Mutations in a minibinder against a ribosomal RNA assembly protein

The target is a ribosomal RNA assembly protein, or one domain of it: MIKNVKIPEERLPVLIGKNGATKRSIQRKTKTKITAGEEEIIIDGESIGVLDAESVIKAIGRGFSPVHAELLMDEENTLVIIELPKGEKTQKRLKSRLIGTRGKSRRNIERLTGTYISVYGKTVSLIGKYGNVSLAEQAIQKIIKGIPHRFVYEFLEARQDEREEKS

The starting binder is: SMNAAQLREQTANNKGVLAQLRAKAVREGASPELIDLIEDTERNIRVLQRFAAMLERPEREAAGQ

The two are predicted to dock like this:
């Protein structure tokens, strides 16, 4: 199976890694060959491995570290990419709200949902187990709609308490 | 995001790997797997060098398209 994937050029050094080790590690773990071309990245191997490598490379392209991106090799984890509403000023404002002072908002949502969040370019992306990502996406949509962070955290805390009580 | 110094260090690290792989090819012969790895490492270095050159060109600030 051969797939082509494109990521922002500035993320290619992250994919390559120190000593080229990151790309080699992904190739070894997925049993694929990954060639970083001028326009696109070419992934060649068996179908399951190619899909895993594509997911990892896409996540690196959305600003995730290789360590977090490689979680996608576990079938329990999923990647969700949320496009921000169009408009340069709107996107800048929403990214600032999503990150928060010194990254506190992002870390709070990550902690309360058990997910990893990357705010990069025109997207907000999520990695985690399906239920956790679904909850985190709901929180992000509330922030996009302008709901104050305090109410978003209360919403998440209520869901966390309910899940703990039912277990 | 990487700055120019981080990119120079990464490039130097990959050049070191290339030198080791080429030395292995001289000592032991170049298997198809070793040739592939050498070529992949050369390709990685070209990618890093191209991006470093882009960072050193200040007139292309907001091109985007």
């Amino acid at each position: 199976m051969i797939k082509n994937v494109k990521i922002p050029e500035e993320r290619l050094p992250v994919l390559i890694g120190k000593n080229g080790a990151t790309k080699r590690s992904i190739q070894r773990k997925t049993k694929t060959k990954i060639t970083a071309g001028e326009e696109e990245i070419i992934i060649d191997g068996e179908s399951i491995g190619v899909l895993d490598a594509e997911s990892v490379i896409k996540a690196i392209g959305r600003g995730f570290s290789p360590v977090h991106a490689e979680l996608l090799m576990d079938e329990e984890n999923t990647l969700v990419i949320i496009e921000l509403p169009k408009g340069e000023k709107t996107q800048k404002r929403l990214k600032s709200r999503l990150i928060g002072t010194r990254g506190k908002s992002r870390r709070n949502i990550e902690r309360l949902t058990g997910t990893y969040i990357s705010v990069y370019g025109k997207t907000v992306s999520l990695i985690g187990k399906y239920g956790n990502v679904s909850l985190a996406e709901q929180a992000i949509q509330k922030i996009i709609k302008g709901i104050p962070h305090r109410f978003v955290y209360e919403f998440l805390e209520a869901r966390q308490d309910e899940r703990e009580e039912k277990s | 995001s990487m700055n120019a110094a981080q990119l120079r260090e990464q490039t130097a690290n990959n050049k070191g790997v290339l030198a080791q792989l080429r030395a292995k090819a001289v000592r032991e012969g170049a298997s198809p797997e070793l040739i592939d790895l050498i070529e992949d490492t050369e390709r990685n270095i070209r990618v890093l060098q191209r991006f470093a050159a882009m960072l050193e060109r200040p007139e292309r600030e907001a091109a985007g398209q």

All structures and outcomes here are computed predictions, not laboratory measurements.

Is N44F, in helix 2, likely to make the binder stickier? No, likely far less sticky. Binder Asn44 rests against target Ile16 and hydrogen bonds to Lys23. Phenylalanine cannot make that bond and may be too bulky, but the variant cannot be placed reliably, so its contacts are unknown.

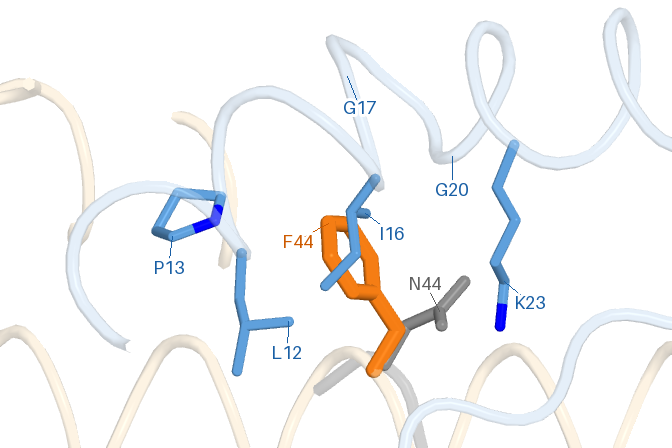
N44F overlaid on the parent's pose near target Ile16 and Lys23, with the old side chain gray, the new one orange and target residues blue. In every panel, a dashed line is a polar contact in that particular model; the discussion ignores those that don't recur across predictions.

If the binder carried N13L, in helix 1, would binding get stronger? No, it is predicted to stay about the same. Leucine touches the target's loop residue Lys18 as asparagine does, while binder Val17 loses contact with target Asn19. The parent sequence is unchanged.

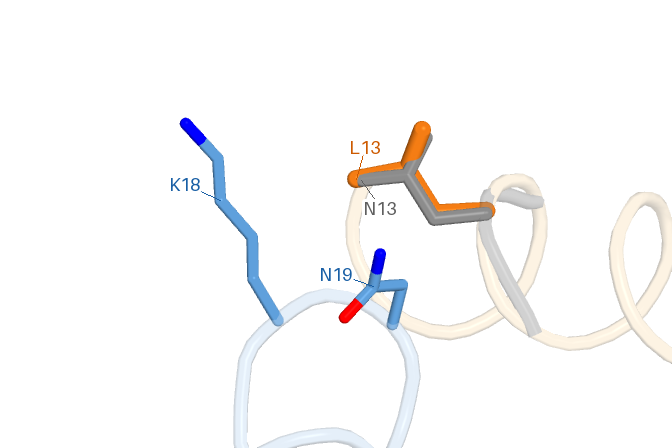
N13L beside target Lys18 and Asn19.

Does binding survive N13S intact? No, it is predicted to weaken. Serine trades the contact with target Lys18 for hydrogen bonds to the backbone and side chain of Asn19. Reaching Lys18, as asparagine and leucine do, may matter more than those bonds.

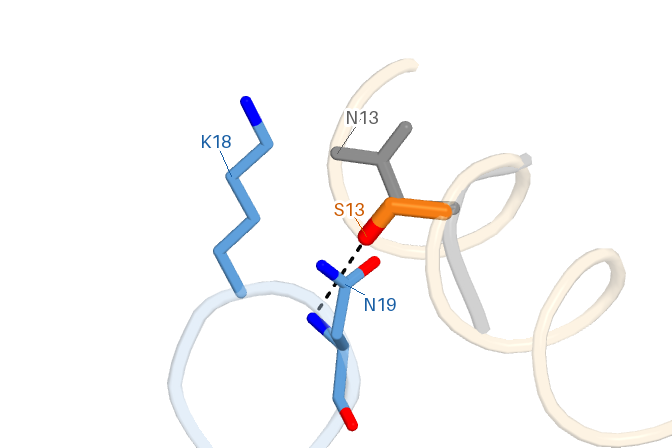
N13S beside target Lys18 and Asn19.

Does R43F, in helix 2, hurt or help? It hurts predicted binding. Binder Arg43 lies against Thr35 on a target strand, and phenylalanine reaches Ala36 and Gly37 too. The wider contact does not explain the loss, though this site may prefer a flexible, polar side chain.

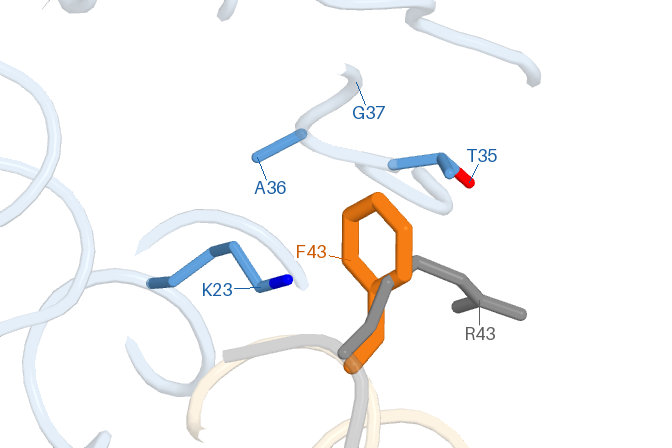
R43F near target Thr35, Ala36 and Gly37.

Is binding gained or reduced with Q10L and V17Y, both in helix 1? Gained, by a large predicted margin. Binder Gln10 hydrogen bonds to the backbone of target Pro13 and Gly17, whereas leucine nestles against both residues and Lys18. Tyrosine keeps valine's contact with target Asn19 and extends to Arg24, and binder Asn14 gains a hydrogen bond to the target's Gly17 backbone. Better coverage of this loop probably helps, though neither mutation can be credited alone. Both enter the parent sequence.

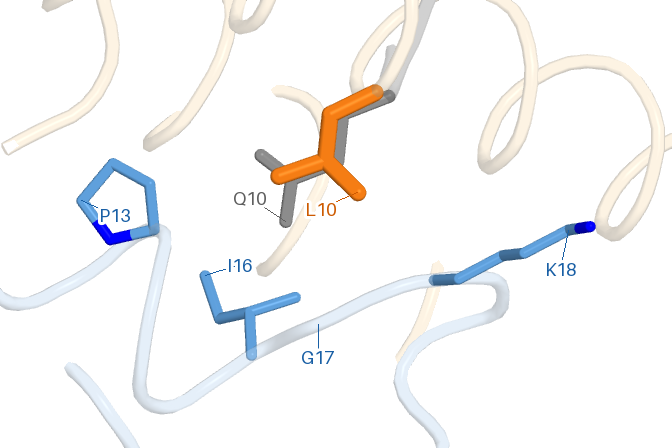
Q10L near target Pro13, Gly17 and Lys18.

After Q49E, in helix 2, how well does the binder bind? Probably about as well as before. Neither glutamine nor glutamate makes lasting contact with the target, so the added charge presumably has little to act on. Gln49 stays.

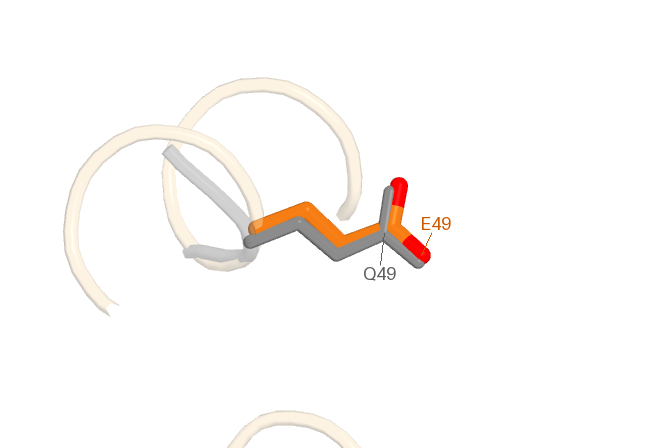
Q49E, with no target residue close enough to draw.

Is L7F, in helix 1, likely to make the binder stickier? No, likely less sticky. Both side chains touch Pro13 on a target helix, so the contacts do not account for the difference. The ring may be too large for the space.

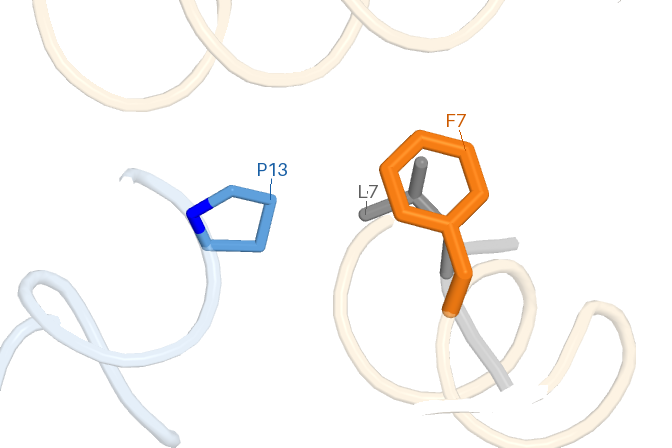
L7F beside target Pro13.

If helix 2 carried D36Y and R50K, would binding get stronger? No, it is expected to stay about the same. Binder Asp36 only grazes target Lys33, while tyrosine leans on it and hydrogen bonds to Gln27. Lysine turns binder Arg50's faint contact with target Glu38 into a salt bridge, and binder Arg43 no longer sits near the like charge of target Lys33. These favorable-looking changes bring no clear benefit, and neither mutation is kept.

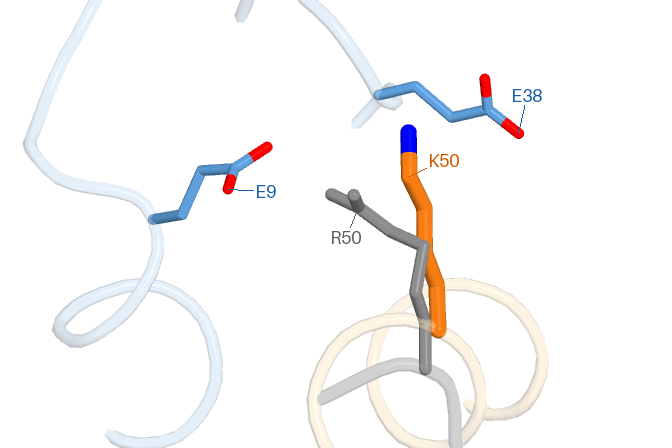
R50K near target Glu9 and Glu38.

Does binding survive L7V intact? Yes, and it is predicted to improve. The shorter valine gives up leucine's steady contact with target Pro13, but binder Arg50 gains a salt bridge to target Glu38, and binder Met54 meets target Glu9. Less bulk here may let helix 2 settle better, which also fits the phenylalanine result. L7V joins the parent sequence.

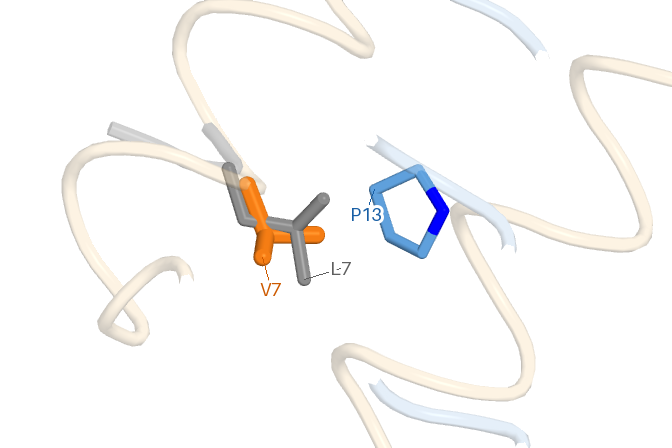
L7V beside target Pro13.

Does S1N, in the binder's opening loop, hurt or help? Neither, by prediction. Serine touches and hydrogen bonds to target Glu10. Asparagine still touches it but bonds to target Arg11 and Tyr120 instead, apparently an even trade. Ser1 stays.

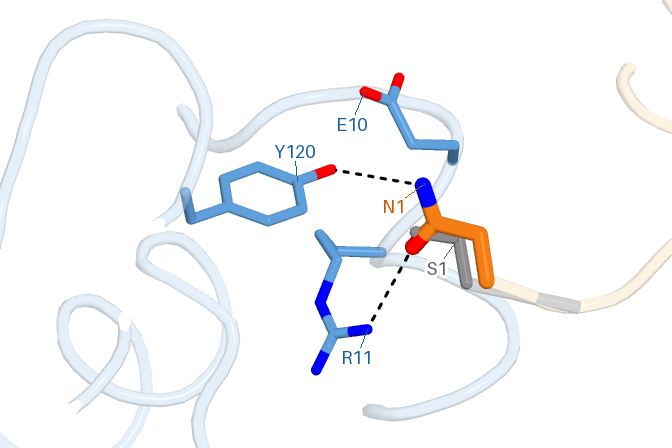
S1N near target Glu10, Arg11 and Tyr120.

Is binding gained or reduced with N44E? Neither; predicted binding is essentially unchanged. Glutamate keeps the contact with target Ile16 and replaces the hydrogen bond to Lys23 with a salt bridge. Binder Asp40 also pairs with target Lys33, and binder Asn14 shifts a backbone hydrogen bond from target Gly20 to Asn19. Unlike phenylalanine, either polar residue can partner Lys23, which may be what counts. Asn44 stays.

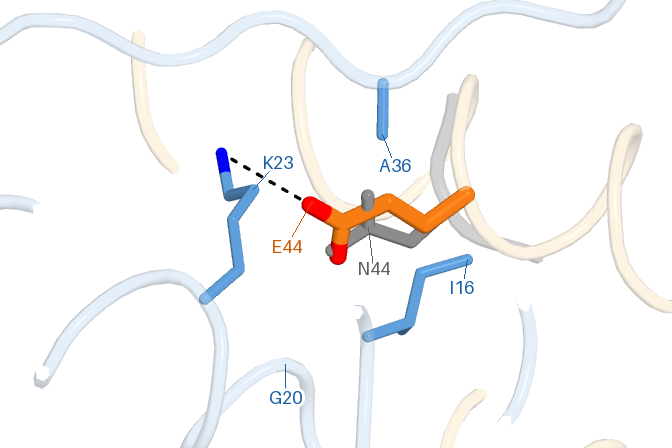
N44E near target Ile16 and Lys23.

After L37E, in helix 2, how well does the binder bind? Probably about as well as before. Leucine just brushes target Arg24, whereas glutamate forms a salt bridge with it, and binder Tyr17 adds a hydrogen bond to the same arginine. The cost of drawing charged groups out of water may cancel the gain. Leu37 stays.

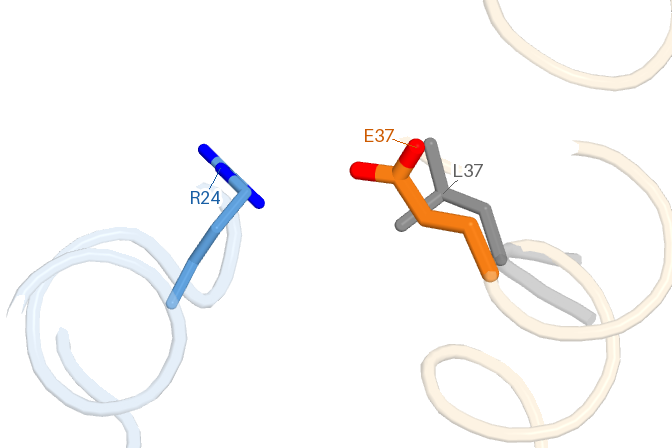
L37E beside target Arg24.

Is R43W likely to make the binder stickier? No, likely less sticky. Tryptophan keeps arginine's contact with target Thr35 and adds Ala36, but binder Arg50 loses its salt bridge to target Glu38. Together with R43F, this suggests that rigid rings sit poorly along this strand.

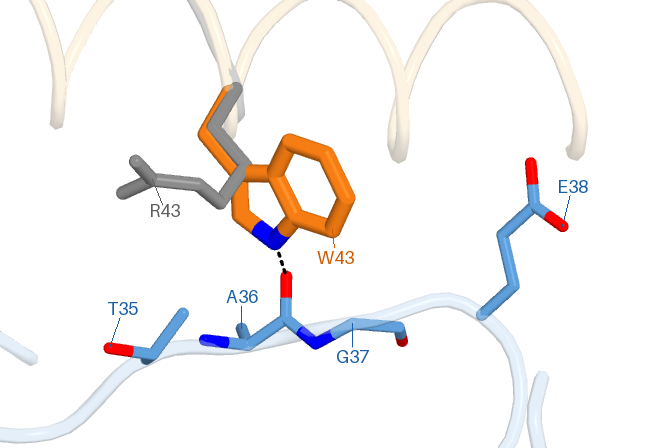
R43W near target Thr35, Ala36 and Glu38.

If the binder carried N14Q, in helix 1, would binding get stronger? No, it is predicted to weaken sharply. Binder Asn14 hydrogen bonds to the backbone of target Gly17 and Gly20. Glutamine still touches target Asn19 but loses those bonds, probably because its extra carbon carries the amide out of position.

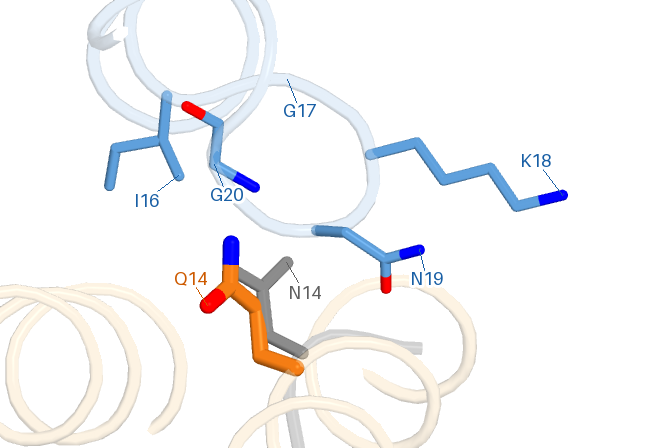
N14Q near target Gly17, Asn19 and Gly20.

Does binding survive F51V, in helix 2, intact? Yes, and it is predicted to improve. Phenylalanine spreads over target Glu9, Glu10 and Pro13, while valine touches only Pro13. Binder Val7 now reaches Pro13 too, binder Met54 meets target Glu10, and binder Arg50 switches its salt bridge from target Glu38 to Glu9. Removing the ring may let its neighbors fit more closely. F51V joins the parent sequence.

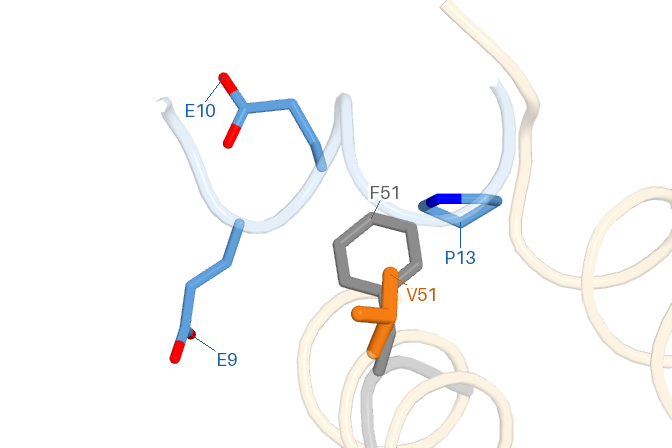
F51V near target Glu9, Glu10 and Pro13.

Do V47R and M54N, both in helix 2, hurt or help? Neither, by prediction. Binder Val47 sits among target Leu12, Ile16 and Ala36; arginine keeps only Ala36 and reaches Glu38. Asparagine replaces methionine's contacts with target Glu9 and Glu10 by a hydrogen bond to Glu9, and binder Arg43 is no longer near target Lys33. Polar gains may offset the lost packing, and neither mutation is kept.

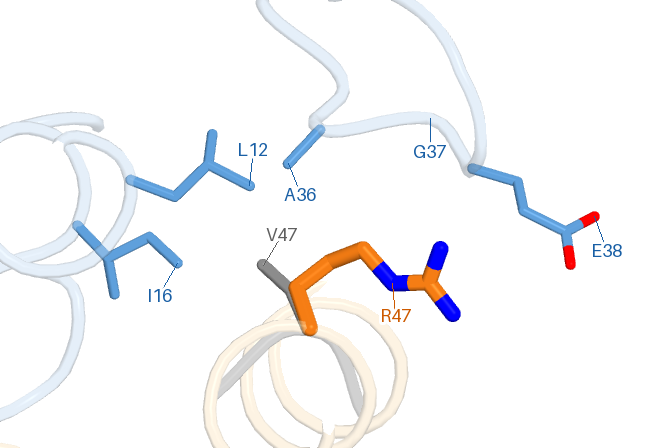
V47R near target Leu12, Ile16, Ala36 and Glu38.

Is binding gained or reduced with L48W and M54R, both in helix 2? Reduced, by a large predicted margin. Tryptophan keeps leucine's contacts with target Pro13 and Ile16 and extends to Gly17, while arginine, unlike methionine, only skims Glu9. Binder Leu10 loses target Pro13 and Gly17, and binder Asn13 loses target Lys18. The large ring may wedge helix 1 away, but the two mutations' effects cannot be separated.

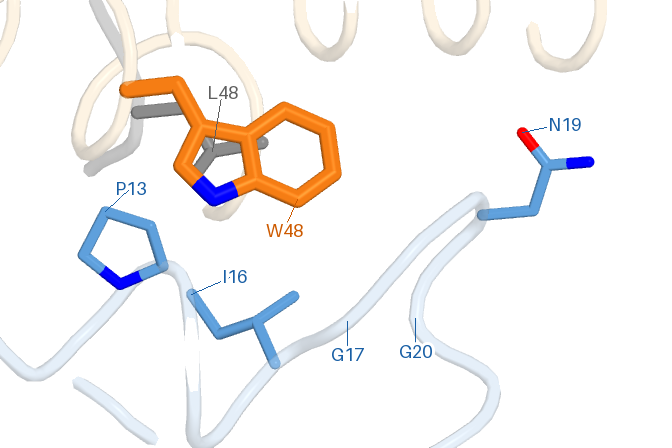
L48W near target Pro13, Ile16 and Gly17.

The best design carries L7V, Q10L, V17Y and F51V and is predicted to bind far better than the start: SMNAAQVRELTANNKGYLAQLRAKAVREGASPELIDLIEDTERNIRVLQRVAAMLERPEREAAGQ

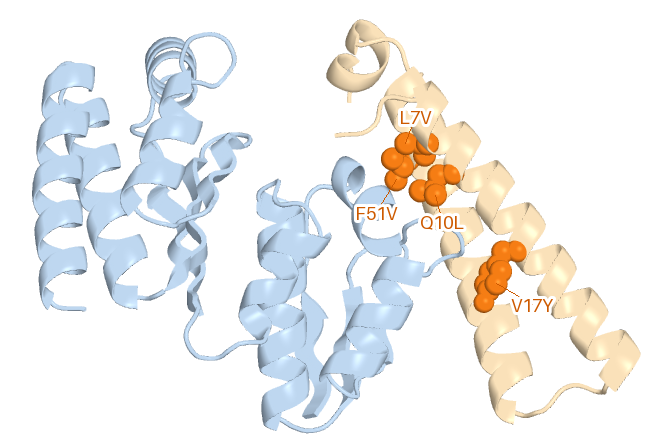
The final complex, with the target pale blue, the binder pale orange and the side chains that differ from the start as orange spheres.

The predictions favor a binder that covers target Pro13 and Ile16 with modest aliphatic side chains, supplied here by Val7, Leu10, Val47, Leu48 and Val51. Along the target loop from Gly17 to Gly20, they favor the short amide of binder Asn14 for backbone hydrogen bonds, Leu10 together with Tyr17, and a residue at position 13 that reaches target Lys18. Binder position 44 appears to need a polar partner for target Lys23, while binder Asp40 and Arg50 supply complementary charges. Extra salt bridges offer little by themselves. The changes to avoid are aromatic rings at binder positions 7, 43, 44 and 51, serine at 13, glutamine at 14, and Trp48 combined with Arg54.